# Interface edits in a minibinder against a NYN domain-containing protein

The target is a NYN domain-containing protein from Noccaea caerulescens.

Target sequence: MDSDSDSDNLYQLSDTRVFWDVEDFPVPEDRELKMFYDKVERALKMEGYDGELSIYAYGLEKTPQERVEFHEAEIWFVPETGEKSARLNQILLDMIDFARRHPNYQKKNLLLALKDIPEETTELVSVMQGLIKKGYEVFLAVPDDLPESDLPPSTTATLVWRWKSLFDGDVPLDAGSDSDEDEGSSQKIN

Starting binder sequence: SLKNELMRLKIKVLILFFFYEGDPEAFEEAVEEFYRFVSDNFPDGPGDPFVRYFTDNTEELLKDFIAFDKEDDFEEEEEEEEEEEER

Predicted starting complex, target first:
């Protein structure tokens, strides 16, 4: 293992920030918001990402009680006035800011739990492609019922989870990672 | 909305600056589109507090992207006439 002593940075000082549109991906009905941080952290650590985790949630205005629930769950809630395109643009600005800040020397990972707007030209793809081109890792959450044929290719995202699996701290799909699947059979369906 | 379009235009500028491939003309065009939108839609122009929030980082990016060592750029830039007069 000597040949990869420095490249074994899978112990992984890279920080991960989750950008979560709660209107696109609501907390599953039988799950609790307060467990989400620990579950995501577990999912990332099982994949070798041990850096700091921060979770930013974006959504419609919340009551003060609801805001406290996010805060107690270690999630920063960023309210938006409810329009999806504005919420998306705020997320995109924050993604670029997270990536470009010169925190030190390490790359950053971005986990996106959000949807594009299907009949609009948005900047989401351009931002994602730019991040990937600059060497940042992009992870995705996808809807639980997204057809396998619609899953993003591995060149787009390093790790992909079904939403409920991510919320439960489980393993990602086989989007080019052979975490526990034999790639020859490719029987990962869902 | 005006806020949402301002955000979109800022995102376009940041994409070109942060991810650019050495295309300064595209970057300058995006910056001009941003400030033109500001001029057209905000009566106080760059002085509008909401616009200033979104432009502070853009001016820093411009300084890094466009060499500021053109000494004759003494115009303080923020003297009101800089955008309309443009060179």
């Amino acid at each position: 293992m000597d040949s990869d002593s420095d490249s074994d940075n899978l112990y992984q000082l890279s920080d991960t920030r989750v950008f979560w549109d709660v209107e696109d991906f609501p907390v599953p009905e039988d799950r609790e918001l307060k467990m989400f941080y620990d579950k995501v952290e577990r999912a990332l650590k099982m994949e070798g990402y041990d850096g700091e985790l921060s979770i930013y949630a974006y959504g419609l205005e919340k009551t003060p009680q609801e805001r406290v629930e996010f805060h107690e769950a270690e999630i920063w809630f960023v309210p938006e006035t409810g329009e999806k395109s504005a919420r998306l643009n705020q997320i995109l600005l924050d993604m670029i800011d997270f990536a470009r800040r010169h925190p030190n020397y390490q790359k950053k990972n971005l986990l996106l739990a959000l949807k594009d707007i299907p009949e609009e030209t948005t900047e989401l793809v351009s931002v994602m492609q730019g991040l990937i081109k600059k060497g940042y890792e992009v992870f995705l959450a996808v809807p639980d019922d997204l057809p396998e044929s619609d899953l993003p290719p591995s060149t787009t995202a390093t790790l992909v989870w079904r939403w409920k699996s991510l919320f439960d701290g489980d393993v990602p799909l086989d989007a080019g990672s052979d975490s526990d699947e034999d790639e020859g059979s490719s029987q990962k369906i869902n | 909305s005006l806020k949402n379009e301002l955000m979109r235009l800022k995102i376009k500028v940041l994409i070109l600056f942060f991810f650019y491939e050495g295309d300064p003309e595209a970057f300058e065009e995006a910056v001009e589109e941003f400030y033109r939108f500001v001029s057209d839609n905000f009566p106080d122009g760059p002085g509008d507090p909401f616009v200033r929030y979104f432009t502070d980082n853009t001016e820093e990016l411009l300084k890094d992207f466009i060499a500021f060592d053109k000494e004759d750029d003494f115009e303080e830039e923020e003297e009101e006439e800089e955008e309309e007069e443009e060179r």

Every structure and binding outcome here comes from computational prediction, not measurement.

## The nonpolar face of the binder's first helix

The first trial is Met7Ala/Phe18Gly. In the starting design, binder Met7 rests on target Ala86, Asn89, Gln90 and Leu93. Binder Phe18 lies against target Ala99, Arg100, Lys134 and Tyr136, with a backbone hydrogen bond to Lys134. Following these edits, the binder is predicted to bind less tightly, so the starting design remains the running best. No reliable pose emerges. Lost nonpolar surface is the likely cause, though neither edit is isolated.

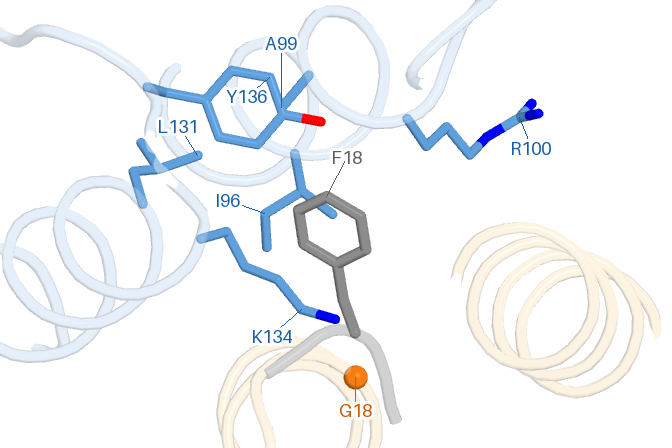
Phe18Gly is shown with the old side chain in gray, the new residue in orange, and target residues including Ala99, Arg100, Lys134 and Tyr136 in blue. Here and below, any dashes link polar atoms that lie close in one sampled model; some don't hold up in repeat predictions, and the text doesn't count them.

Ile11Leu/Ile15Asp changes the middle of the helix, where Ile11 touches target Asn89, Leu92, Leu93 and Glu123, and Ile15 touches target Glu123 and Val127. The pair is a probable large impairment, and the binder cannot be placed with confidence. Asp15 may repel Glu123, but the altered branching at position 11 could also contribute.

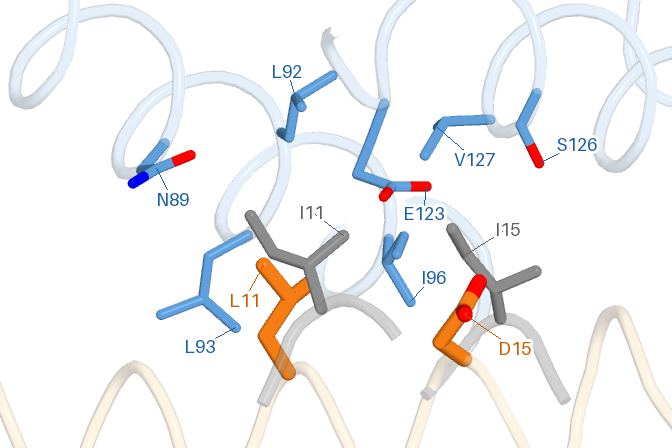
Ile11Leu/Ile15Asp is shown with target Asn89, Leu92, Leu93, Glu123 and Val127.

Leu14Arg replaces a leucine that sits against target Ile96. Following this edit, the complex is predicted to be far less stable, and its arrangement is uncertain. A long, positively charged side chain probably fits poorly against nonpolar Ile96 and close to target Arg100.

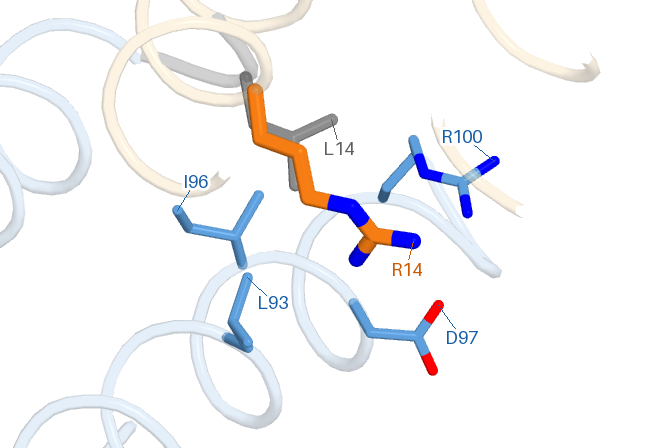
Leu14Arg is shown with target Leu93, Ile96, Asp97 and Arg100.

## The end of the first helix and the adjoining loop

Phe19Tyr adds a hydroxyl to a ring that contacts target Val127, Gly130, Leu131 and Lys134. Predicted binding goes down. The tyrosine trades Val127 for target Ile96, and binder Phe18 loses its contacts with target Lys134 and Tyr136. Gains elsewhere, including a salt bridge from binder Asp64 to target Arg100, do not compensate. The hydroxyl may be hard to accommodate on this largely nonpolar patch.

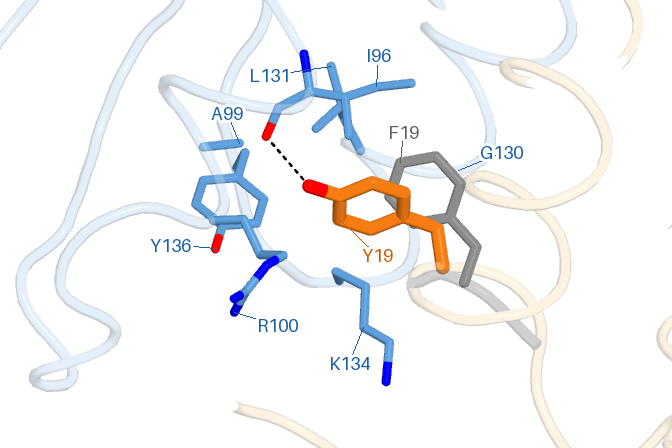
Phe19Tyr is shown with target Ile96, Gly130, Leu131 and Lys134.

Lys12Leu/Phe18Trp alters a lysine that touches target Glu123 and the ring beside target Arg100 and Tyr136. Following these edits, the binder is expected to bind less tightly. Leu12 makes no lasting contact, whereas Trp18 keeps the phenylalanine's partners and adds target Ile96 and Leu131. Broader contact evidently does not ensure improvement, and either edit could be responsible.

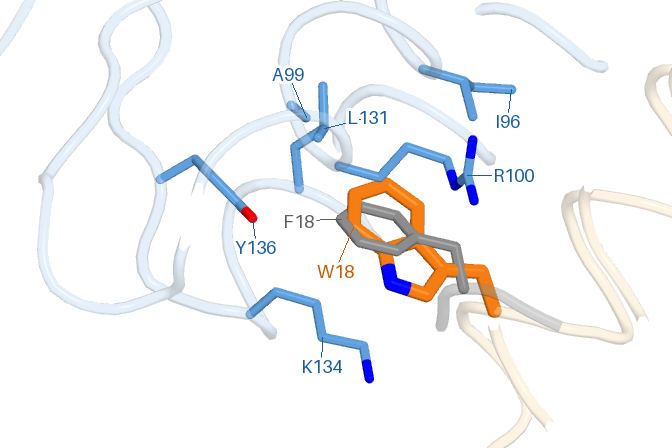
Phe18Trp is shown with target Ile96, Arg100, Leu131, Lys134 and Tyr136.

Ile15Trp enlarges the side chain that meets target Glu123 and Val127. The edit is a probable impairment. Trp15 touches target Ser126 and Val127 but no longer Glu123, and binder Phe18 and Phe19 both give up contacts. The bulky indole may shift this end of the helix.

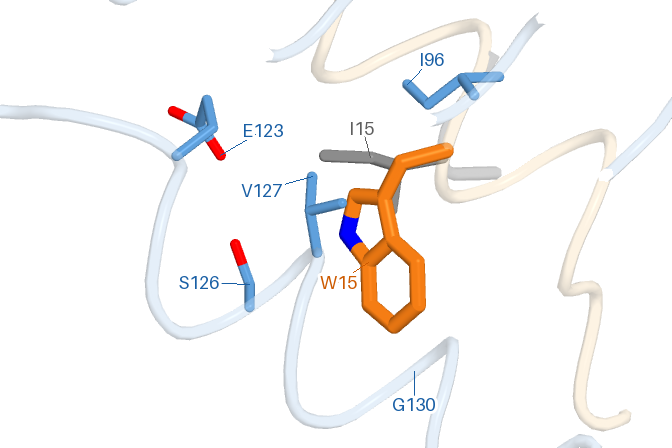
Ile15Trp is shown with target Glu123, Ser126 and Val127.

Asn4Gln/Phe19Tyr changes both ends of the helix. Binder Asn4 hydrogen-bonds to target Ser85 and Asn89, while Phe19 covers the patch around target Leu131. Following these edits, the modelled complex is less stable and has no dependable pose. Glutamine may be too long for those hydrogen bonds, but Phe19Tyr is already unfavorable alone, so the effect of Asn4Gln is unresolved.

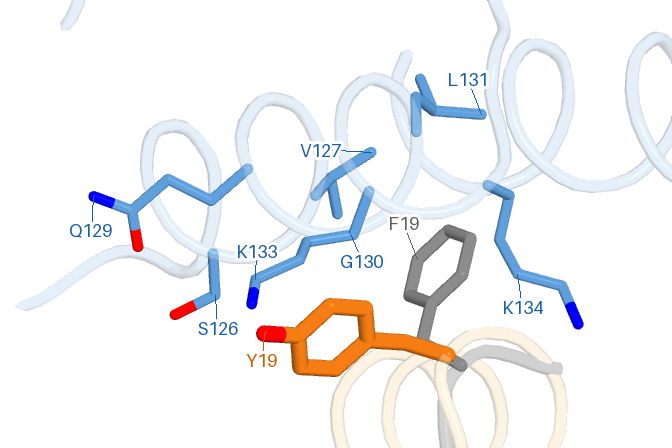
Phe19Tyr is shown with target Val127, Gly130, Leu131 and Lys134.

Phe18Tyr adds a hydroxyl to the ring lying against target Ala99, Arg100, Lys134 and Tyr136. Predicted binding stays about where it is, and the edit is not kept. Tyr18 touches target Ile96 and Arg100 and retains the backbone hydrogen bond to Lys134. A ring of similar size appears to be an adequate substitute here.

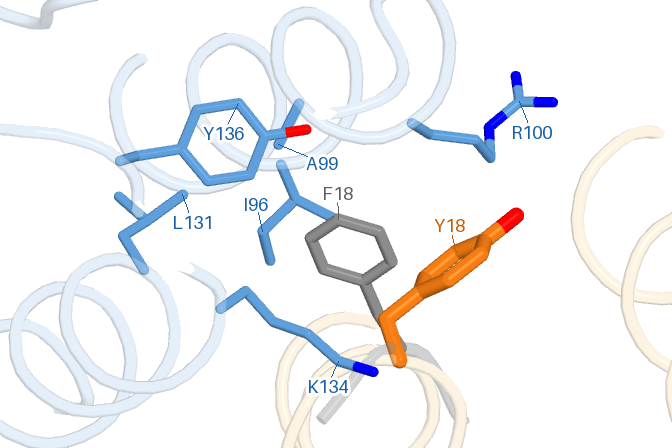
Phe18Tyr is shown with target Ile96, Arg100, Lys134 and Tyr136.

Phe19Glu puts an acid in place of the ring on target Val127, Gly130, Leu131 and Lys134. Following this edit, the binder is predicted to bind far less tightly, with no trustworthy placement. Burying a carboxylate is costly, and together with Phe19Tyr the result suggests that this site favors a nonpolar side chain.

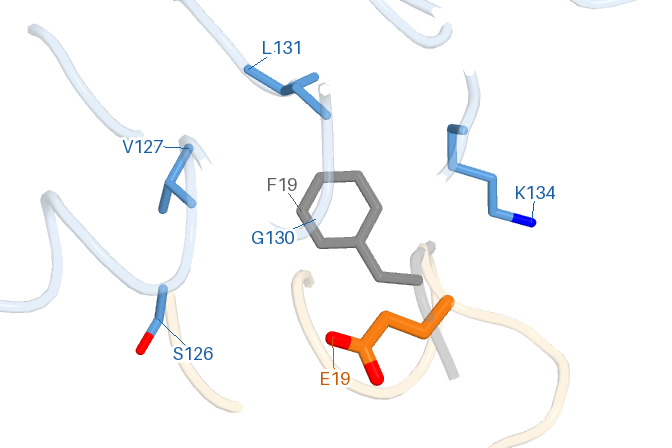
Phe19Glu is shown with target Val127, Gly130, Leu131 and Lys134.

Glu21Ala changes a loop residue that forms a salt bridge with target Lys133. The edit probably impairs binding. Ala21 has no persistent partner, binder Met7 loses target Ala86, and binder Phe18 loses its packing against target Lys134. The charge pair may help secure this edge of the interface.

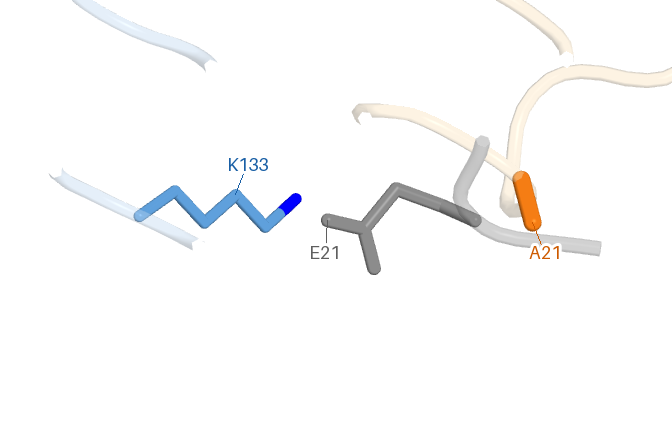
Glu21Ala is shown with target Lys133.

Phe18Ile substitutes a branched aliphatic side chain for the ring that reaches target Ala99, Arg100, Lys134 and Tyr136. Following this edit, the complex is computed to be less stable. Ile18 touches only Lys134, and probably lacks the reach and flat surface that phenylalanine and tyrosine share.

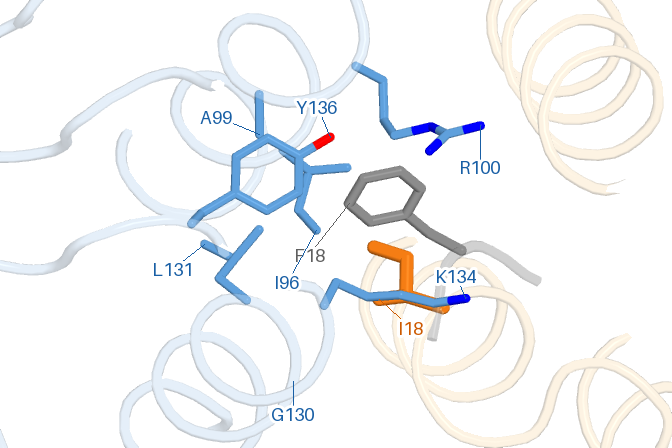
Phe18Ile is shown with target Ala99, Arg100, Lys134 and Tyr136.

## The polar borders of the site

Ile15Lys, again made on the starting design, replaces the isoleucine beside target Glu123 and Val127. Predicted binding goes up, and this design becomes the running best. Lys15 keeps the Val127 contact, forms a salt bridge with Glu123 and hydrogen-bonds to target Ser126. Binder Phe54, in the third helix, also reaches target Leu93. Lysine likely suits this mixed surface because its flexible hydrocarbon stem covers the valine while its amine meets the polar groups, a combination that neither aspartate nor tryptophan offers.

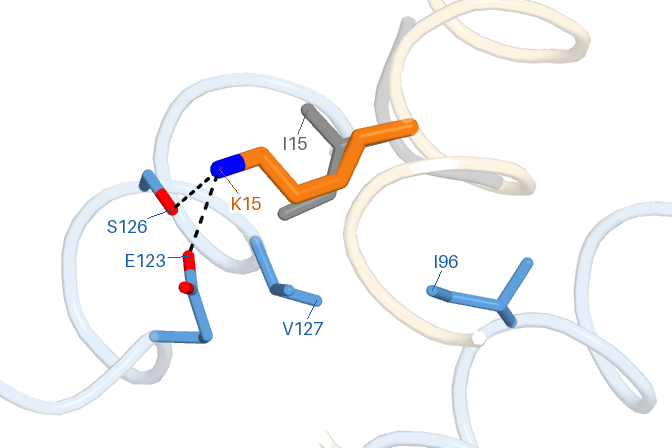
Ile15Lys is shown with target Glu123, Ser126 and Val127.

Met7Arg/Tyr20Asp changes the methionine on target Ala86, Asn89, Gln90 and Leu93, and a loop tyrosine that only grazes target Lys134. Following these edits, the binder is predicted to bind more tightly, and both are carried forward. Arg7 still lies along Asn89, Gln90 and Leu93, and adds a salt bridge to target Glu80 and a hydrogen bond to Gln90. Asp20 has no consistent contact, while binder Phe19 gains target Ile96. The new polar bonds are a plausible explanation, but the trial does not separate the two edits.

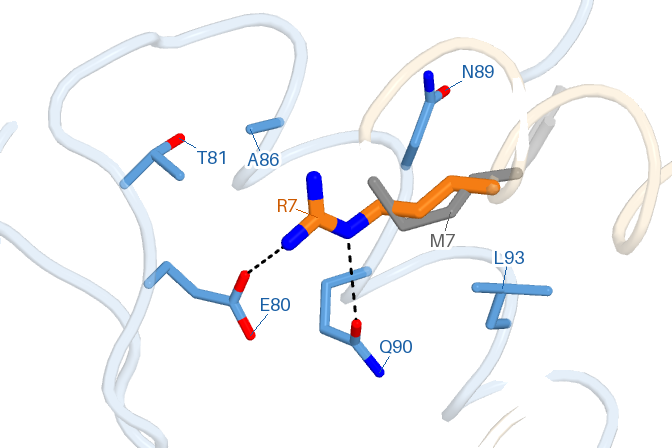
Met7Arg is shown with target Glu80, Asn89, Gln90 and Leu93.

Leu14Tyr replaces a leucine that, in the running best, touches target Ile96 and Arg100. The edit is a probable wash and is not kept. Tyr14 retains those partners, reaches target Leu93 and hydrogen-bonds to target Asp97. The cost of fitting a larger, more polar group may offset these additions.

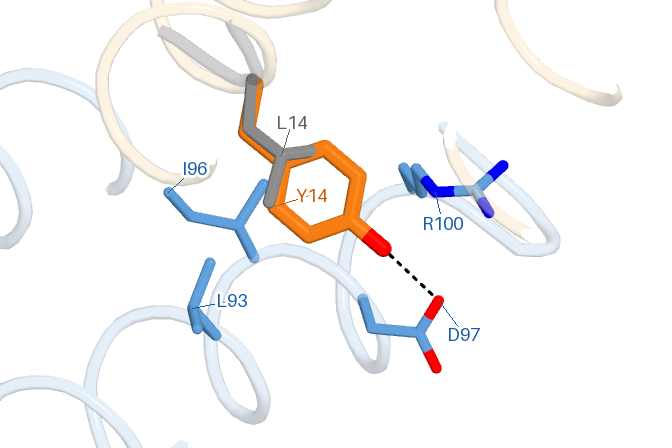
Leu14Tyr is shown with target Leu93, Ile96, Asp97 and Arg100.

Arg7Lys exchanges the basic residue that bonds with target Glu80 and Gln90 for another. Following this edit, the modelled complex is about equally stable, and Arg7 stays. Lys7 reproduces the arginine's contacts and adds a hydrogen bond to the backbone of target Ala86. Either long, positively charged side chain seems to serve.

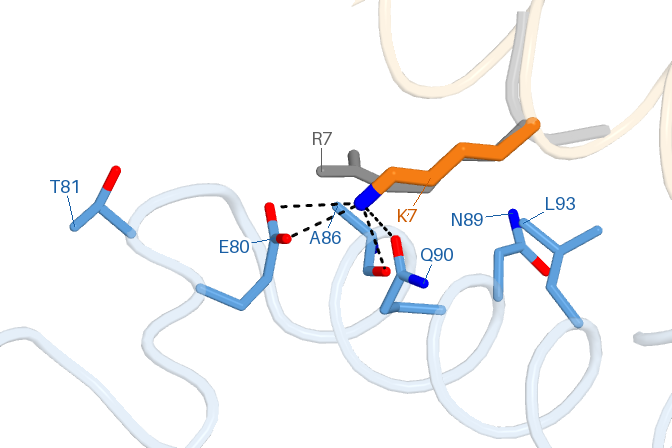
Arg7Lys is shown with target Glu80, Ala86, Gln90 and Leu93.

## The surface around target Ile96 and Arg100

Leu14Val shortens the side chain that contacts target Ile96 and Arg100. Predicted binding goes up, and the edit joins the running best. Val14 touches only Ile96, and binder Glu60 in the third helix gains a salt bridge with Arg100. The smaller residue may leave Arg100 room to pair with Glu60 while still covering Ile96.

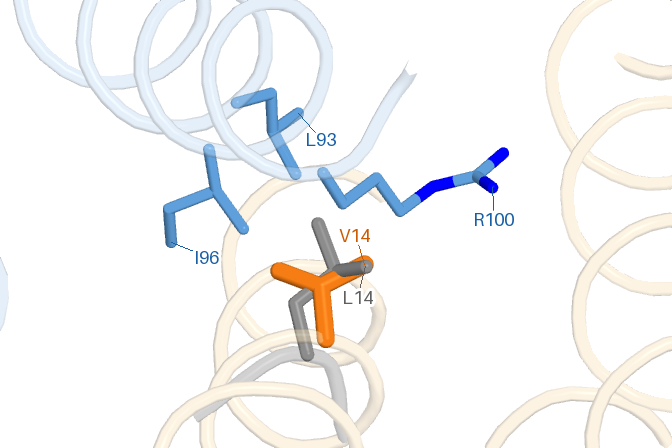
Leu14Val is shown with target Leu93, Ile96 and Arg100.

Asn57Phe changes a third-helix residue that hydrogen-bonds to target Asp97. The edit is a probable impairment, and Asn57 is retained. Phe57 leans on target Arg100 but cannot form the hydrogen bond, which likely deprives Asp97 of a useful polar partner.

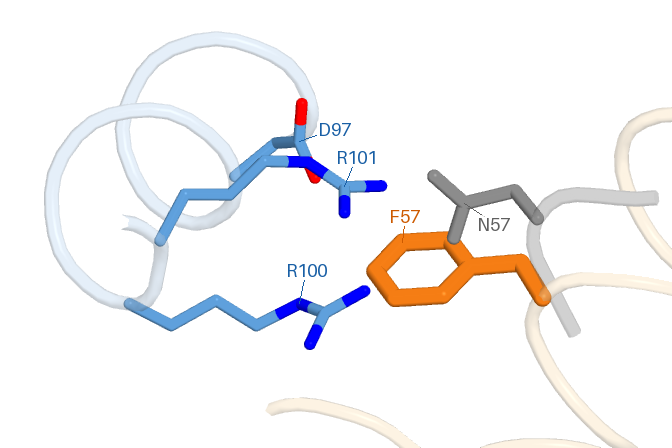
Asn57Phe is shown with target Asp97, Arg100 and Arg101.

## The whole interface

The overall best design carries Met7Arg/Leu14Val/Ile15Lys/Tyr20Asp. It is predicted to bind far better than the starting design, and its interface is modelled with confidence.

Final binder sequence: SLKNELRRLKIKVVKLFFFDEGDPEAFEEAVEEFYRFVSDNFPDGPGDPFVRYFTDNTEELLKDFIAFDKEDDFEEEEEEEEEEEER

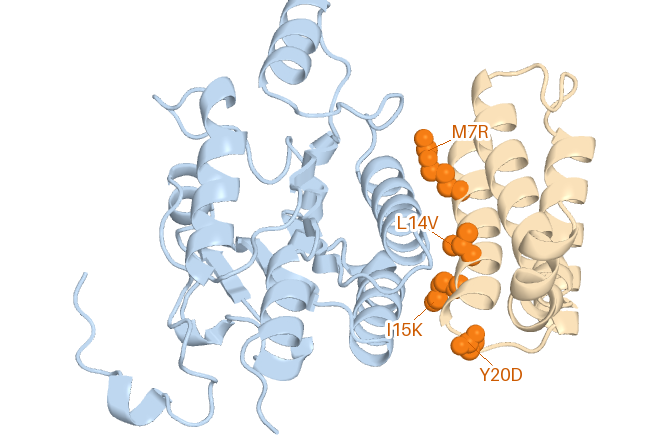
The final complex is shown with the target in pale blue, the binder in pale orange, and side chains that differ from the start as orange spheres.

The predictions favor a helix with a nonpolar center, in which binder Ile11, Val14, Phe18 and Phe19 cover target Leu92, Leu93, Ile96, Ala99, Val127 and Leu131. Among the residues tried, position 14 does best with small, nonpolar valine, position 18 with phenylalanine or tyrosine, and position 19 with phenylalanine.

Around that center, they favor polar side chains matched to the target: lysine at binder position 15 for Glu123 and Ser126, arginine or lysine at 7 near Glu80 and Gln90, and asparagine at 57 for Asp97. In the final model, binder Lys3 supplies the salt bridge to target Glu80, while Arg7 bonds to that residue's backbone. Binder Asn4 bonds to target Ser85 and Asn89, and binder Glu60 and Asp64 pair with target Arg100. Binder Glu21 is favored over alanine in the starting design, although its salt bridge is absent from the final model.

The predictions argue against arginine at binder position 14, tryptophan and possibly an acid at 15, loss of the ring at 18, a hydroxyl or acid at 19, and phenylalanine at 57.